The target is a ParB N-terminal domain-containing protein from Xanthomonadales, possibly a single domain of it. Its site combines helices, loops and a strand, and the binder is a nanobody.

Target sequence: MDETDSIGAERVREAPAVTSTSGYRVDLVPIDTLQLHEEHDASYALQLSRTIQSDGVLLRPVVVEEASRTLLDGHHRLVALRSLGCRVVPCILLDYEDPRITLDSWSPDRSVSRLMVLSAAAHGPLLPPKTTRHIFDPDLGEIRVDLDALLADPAPNCVTTSSI

Starting nanobody: QVQLVESGGGLVQAGGSLRLSCAASGITFFFYYMAWYRQDPGKQRALVARISGGDGTYYDDSVKGRFTISRDNAKNTVHLQMNSLKPEDTAVYYCNADNDYFNREYWGQGTQVTVSS

In silico complex, binder last:
Amino acid sequence: MDETDSIGAERVREAPAVTSTSGYRVDLVPIDTLQLHEEHDASYALQLSRTIQSDGVLLRPVVVEEASRTLLDGHHRLVALRSLGCRVVPCILLDYEDPRITLDSWSPDRSVSRLMVLSAAAHGPLLPPKTTRHIFDPDLGEIRVDLDALLADPAPNCVTTSSI
Amino acid sequence: QVQLVESGGGLVQAGGSLRLSCAASGITFFFYYMAWYRQDPGKQRALVARISGGDGTYYDDSVKGRFTISRDNAKNTVHLQMNSLKPEDTAVYYCNADNDYFNREYWGQGTQVTVSS
Repeated sequence: MDETDSIGAERVREAPAVTSTSGYRVDLVPIDTLQLHEEHDASYALQLSRTIQSDGVLLRPVVVEEASRTLLDGHHRLVALRSLGCRVVPCILLDYEDPRITLDSWSPDRSVSRLMVLSAAAHGPLLPPKTTRHIFDPDLGEIRVDLDALLADPAPNCVTTSSI
Repeated sequence: QVQLVESGGGLVQAGGSLRLSCAASGITFFFYYMAWYRQDPGKQRALVARISGGDGTYYDDSVKGRFTISRDNAKNTVHLQMNSLKPEDTAVYYCNADNDYFNREYWGQGTQVTVSS
């Protein structure tokens, strides 16, 4: 993969992370390629969007199961960014078998499973808000990604499919 | 320093009411889901009720229609109005604050609720 040629050779999406946090690679991913598995609280998402807009930065990435593009963590962040007109989201892509992921439940009298999450994302219906709890060890940490970088169309070299 | 301070617990006769309060400091309160959990004798903590900054609520089935969670974002307080109390509601009740954006969770010290038959 050679991206040294300027205009005559398109820049193939080089896979350098936008950033990294706590040993997780963070990439910009088109929002429209992600699949939700839970409903969200609309008022919370609205206020979060206002906070992100006022801050001018996003402080926490979302987490996605890579193969299915199922959103594991960050439903309110995704909804907030979408409402601001963002085209991409800072995303950690993980295999669901990654040992850094623990799946738990917010409702101790209900069990949840990875199959339940993937099925809700693929086939619906969406689970109620705060049904699943994905825990990450190490913690995801903080990023500071400029909101303006998320409003632009995906650059040819910033995501999975630049000029591919 | 984050603190969650519960109050309003005590002893009450079956059929009675109590109002729990939790005062929060050291957090940007609106962004926290506030919740009440209870720990029955010999059991793990269980979610009783939760409220978002935007007043979206969730209740465990065992308390629906009897308990009401509310919050006052100006005073950084969350409340649990507990009506029609039953002996099985006897537990230590904990205030919980959870923020998905930073993955931060805080707990209060707990307040005892005892419902006599």

The site includes helical Y44, Q47, H76 and R77, loop residues D41, L59, R60, W106 to R110 and K130, and strand residue R133. Numbering is sequential along each chain, not an antibody scheme. All structures and outcomes here are computed predictions, untested by experiment.

## Variant 1: F102G and R104H

In the binder's CDR3, F102 rests against target L59, while R104 has no lasting contact. Does a variant with F102G and R104H gain or lose affinity?

It is predicted to lose affinity, and no reliable pose emerges. Removing the ring from L59 is a plausible cause, but the two changes cannot be separated.

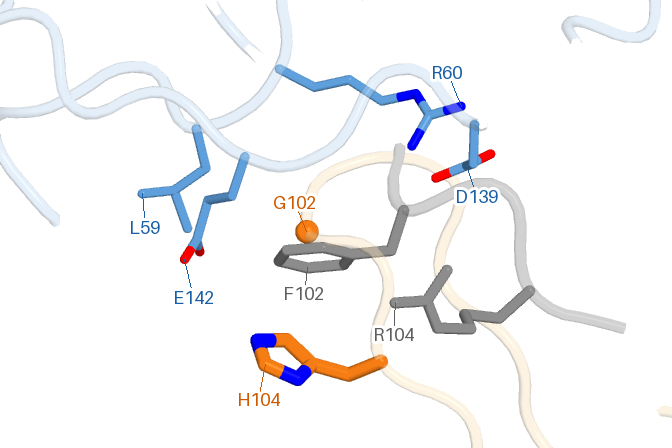
F102G and R104H near target L59, R60, D139 and E142, with old side chains gray, new ones orange and target residues blue. The close-ups each come from a single predicted structure, whose polar contacts are dashed; the text follows the consensus of the predictions, so the two can differ.

## Variant 2: N99E and Y101L

Binder N99 grazes target Y44. Binder Y101 lies against target L48, L58, L59, R60 and R77 and hydrogen-bonds to the L59 backbone. Are N99E and Y101L likely to strengthen binding?

Yes, that is the prediction, and both enter the baseline. L101 contacts R60 and R77 and makes a backbone hydrogen bond to R60, while E99 has no steady partner. Binder D100 trades its bond to R60 for one to target H76. A smaller side chain may let CDR3 settle differently, though neither change can claim the credit alone.

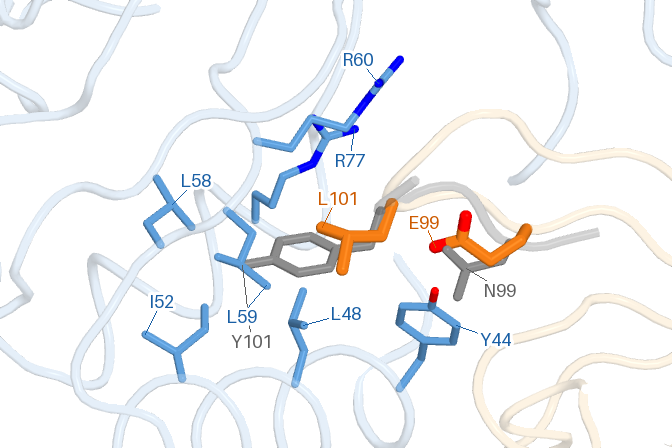
Y101L and N99E near target Y44, L48, L59, R60 and R77.

## Variant 3: D100E and F102L

Binder D100 hydrogen-bonds to target H76 and R77 but sits near the like-charged D73. Binder F102 touches target L59, R60 and E142. Do D100E and F102L make a stronger binder?

No, the modelled binder is far weaker, with no dependable pose. Leucine may cover that patch less well than a flat ring, but either change could be responsible.

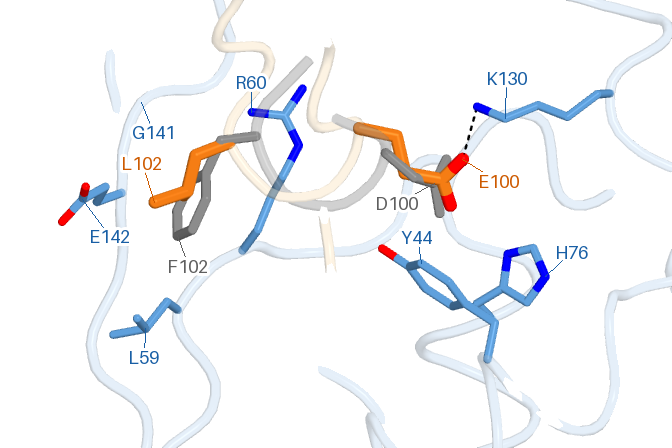
D100E and F102L near target Y44, L59, R60, H76 and E142.

## Variant 4: Y33P

In CDR1, Y33 leans on target Y44 and K130. Is Y33P better, worse or the same as the baseline?

It is predicted to be far worse and cannot be placed with confidence. Proline removes the aromatic surface and constrains the backbone, and either effect could undo the fit.

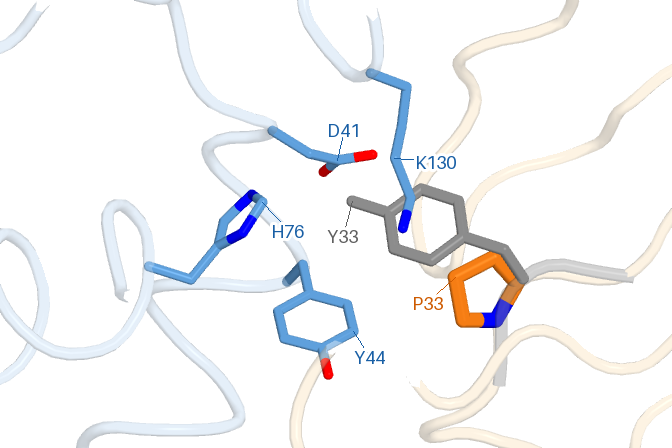
Y33P laid onto the earlier design's pose, near target D41, Y44, H76 and K130.

## Variant 5: L101E

Binder L101 touches target R60 and R77. Would L101E be expected to raise or lower binding?

Neither; predicted binding is about unchanged, so leucine stays. E101 keeps the backbone bond to R60, touches target Y44 and forms a salt bridge with R77. However, binder D98 loses its bridge to target K130, which may cancel the gain.

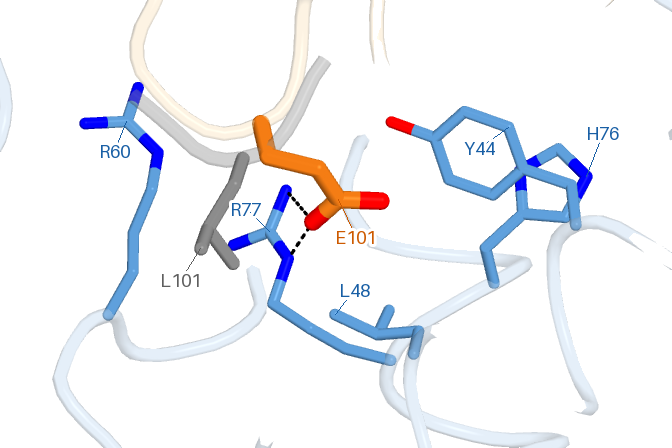
L101E near target Y44, R60 and R77.

## Variant 6: Y33W

Binder Y33 still contacts target Y44 and K130. Can you make Y33W without losing binding?

Yes, binding is expected to improve, and W33 joins the baseline. It keeps both contacts and adds target D41, H76 and P129, suggesting that the broader indole fills the space better. The binder's framework also gains contacts with target S107, P108 and D109.

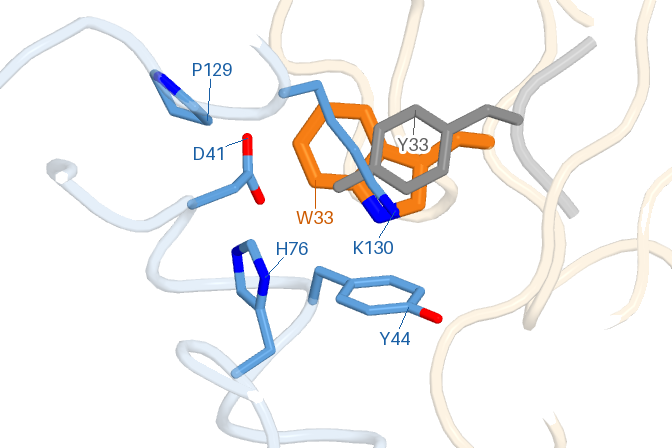
Y33W near target D41, Y44, H76, P129 and K130.

## Variant 7: G54F

In CDR2, G54 just brushes target S43. Does the G54F variant gain or lose affinity?

Predicted affinity falls sharply. F54 lies against S43, but framework contacts with target S107 and P108 disappear, as does binder F102's contact with target E142. The added bulk may nudge the nanobody out of position.

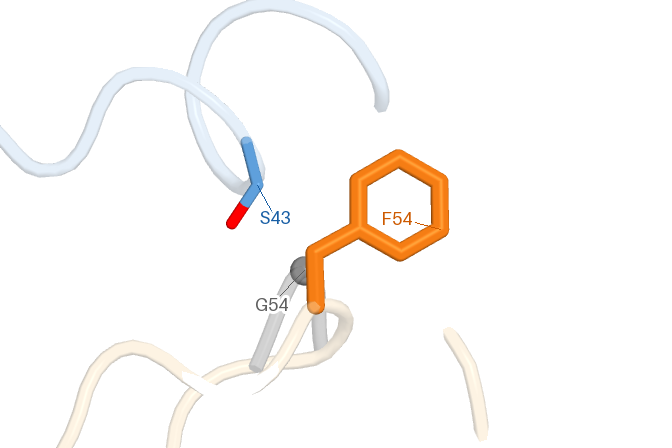
G54F beside target S43.

## Variant 8: N103T

In CDR3, N103 rests on target R60. Is N103T likely to strengthen binding?

Yes, modelled binding improves, and T103 is carried forward. It also rests on R60, while binder R50 loses a hydrogen bond to the target K130 backbone. These contacts do not explain the gain.

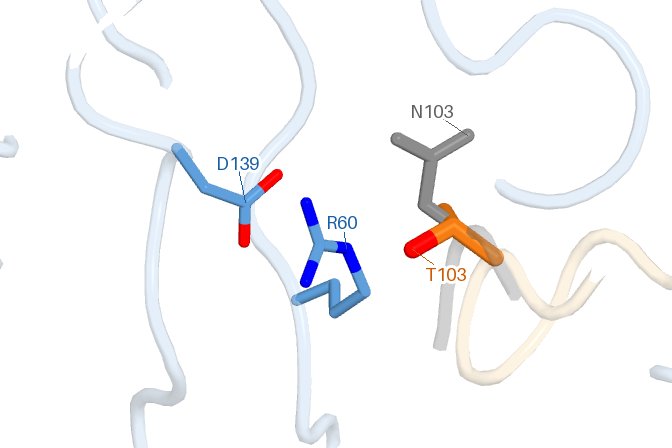
N103T near target R60 and D139.

## Variant 9: F102G

Binder F102 lies against target L59. Does F102G alone make a stronger binder?

No, it is predicted to be far weaker. G102 only skims target R60, and framework contacts with target S107 and D109 are lost. The ring appears to help anchor the wider interface.

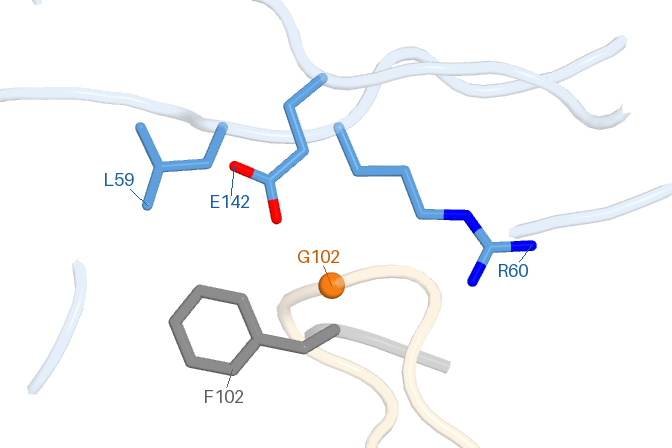
F102G near target L59, R60 and E142.

## Variant 10: G54E and Y58Q

In CDR2, the G54 backbone now hydrogen-bonds to target S43, while Y58 bonds to target D41 and touches P129. Is a variant with G54E and Y58Q better, worse or the same?

It is computed to be far worse, with no trustworthy pose. Position 54 may have little room for a side chain, and glutamine lacks tyrosine's flat face, but their shares of the loss are unknown.

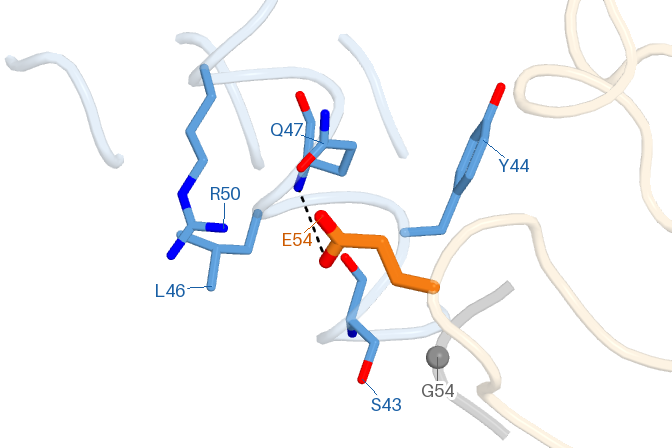
G54E near target S43, Y44, L46, Q47 and R50.

## Variant 11: D100T

Binder D100 now touches target Y44, bonds to it through the backbone and forms a salt bridge with target R77. Would D100T raise or lower binding?

It is expected to lower it greatly. T100 makes only glancing contact with target R60, R77 and K130, and framework contacts along target S107 to D109 fall away. This basic patch probably favors a negative charge.

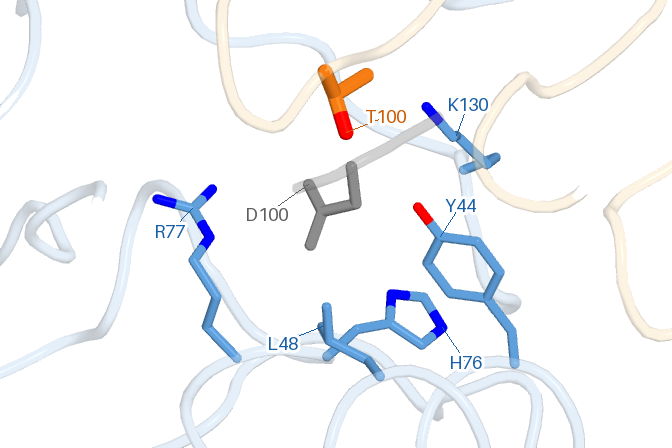
D100T near target Y44, H76, R77 and K130.

## Variant 12: E99Y

Binder E99 scarcely reaches target Y44. Can you make E99Y without losing binding?

No, predicted binding drops steeply, and no convincing pose is found. So faint a contact does not explain this. The ring might crowd CDR3 or alter its shape.

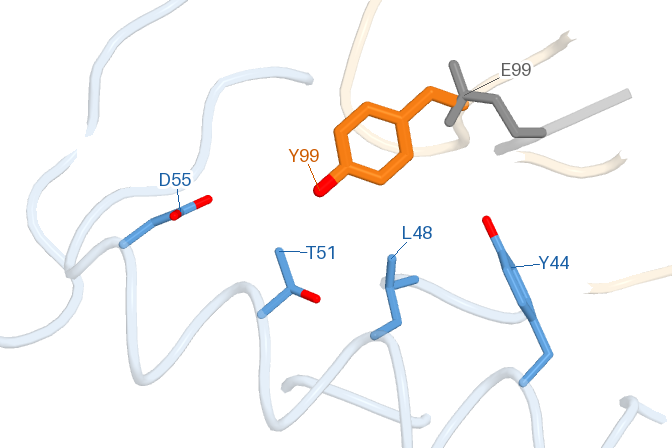
E99Y near target Y44, L48, T51 and D55.

## Variant 13: F30S and D100E

In CDR1, F30 rests on target Q47, while binder D100 engages target Y44 and R77. Does a variant with F30S and D100E gain or lose affinity?

It gains predicted affinity and becomes the baseline. S30 makes a backbone hydrogen bond to Q47. E100 lies against target Y44 and H76, hydrogen-bonds to H76 and forms a salt bridge with K130, and binder L101 and F102 regain contact with target R60.

The longer acid may reach its partners more comfortably, though neither change is isolated. D100E also appears in variant 3, so F102L or the different baseline may account for that loss.

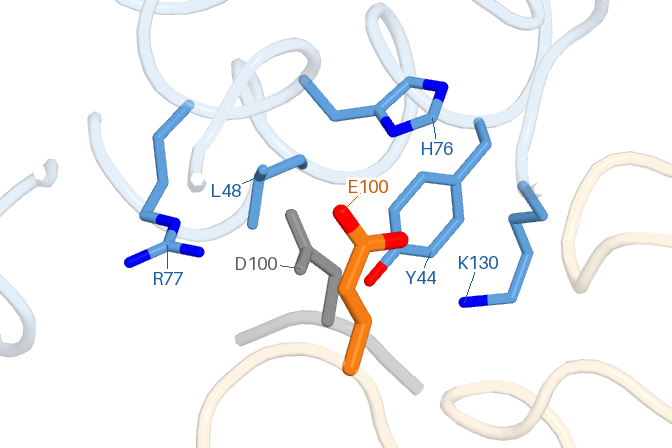
D100E near target Y44, H76, R77 and K130.

## Variant 14: S52Y and L101F

In CDR2, S52 hydrogen-bonds to target D41, while binder L101 sits against target R60 and R77. Are S52Y and L101F likely to strengthen binding?

No, they are predicted to weaken it greatly, leaving the pose uncertain. Both add bulk, so crowding at either position is plausible.

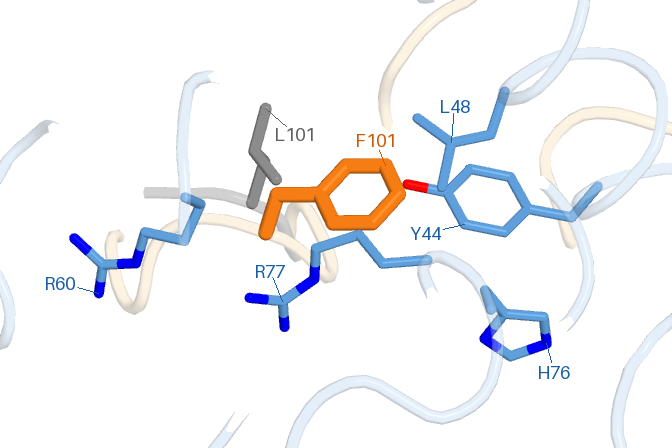
L101F laid onto the earlier design's pose, near target Y44, R60 and R77.

## Variant 15: F102Q

Binder F102 spans target L59, R60 and E142. Is the F102Q variant a stronger binder?

No, it is modelled as much weaker. Q102 hardly reaches R60, and binder L101 loses its backbone bond to that residue. A flexible polar amide seems a poor substitute for the hydrophobic ring.

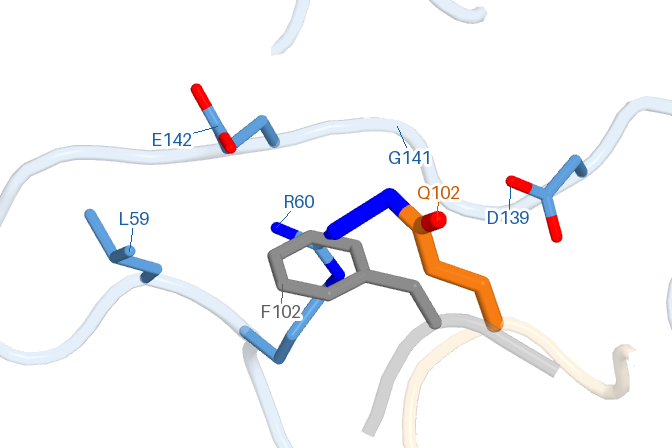
F102Q near target L59, R60 and E142.

## Variant 16: G56S and L101G

In CDR2, G56 lightly touches target D41 and S43, while binder L101 contacts target R60 and R77. Is a variant with G56S and L101G better, worse or the same?

The prediction is far worse, and the pose shifts. S56 hydrogen-bonds to D41 and S43, and the G101 backbone bonds to target D73, but binder W33 loses target H76. The new bonds may not repay the lost leucine packing, although either change could drive the shift.

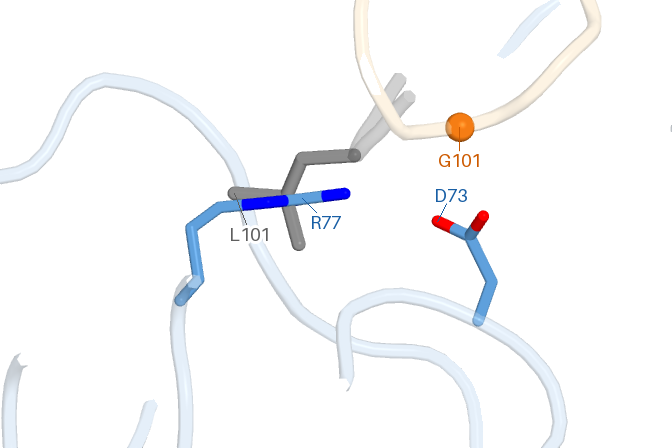
L101G near target D73 and R77, with the old binder laid onto the new pose.

## What the predictions favor

The best design is variant 13, carrying F30S, Y33W, N99E, D100E, Y101L and N103T. It is predicted to bind far better than the start, with a confidently modelled interface.

Final nanobody: QVQLVESGGGLVQAGGSLRLSCAASGITFSFYWMAWYRQDPGKQRALVARISGGDGTYYDDSVKGRFTISRDNAKNTVHLQMNSLKPEDTAVYYCNADEELFTREYWGQGTQVTVSS

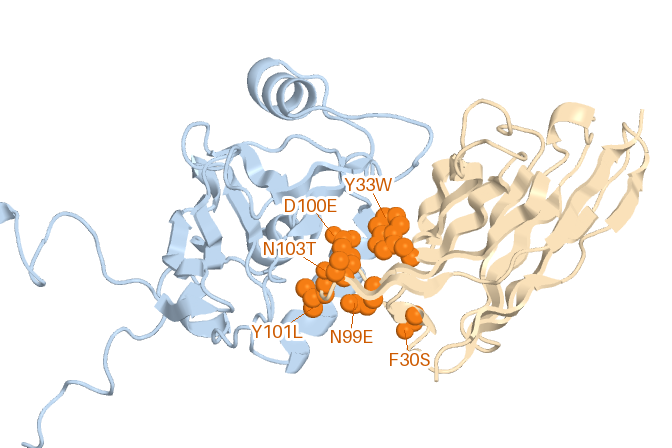
The final complex, with the target pale blue, the binder pale orange and side chains that differ from the start as orange spheres.

The predictions favor a broad aromatic at binder position 33, against target Y44, H76 and K130, and phenylalanine at 102, over target L59 and R60. They favor an acid at binder position 100, facing a basic patch. Position 101 accepts leucine or glutamate beside target R77, and threonine is preferred to asparagine at 103.

Supporting contacts are worth preserving: binder S52 and Y58 with target D41, binder D98 and E105 with target K130 and R133, and the framework along target W106 to R110.

In the binder, the predictions argue for keeping glycine at 54 and avoiding proline at 33, tyrosine at 99, threonine at 100, and glycine or glutamine at 102. Glycine and phenylalanine at 101 are also suspect, though each is tried only alongside another change.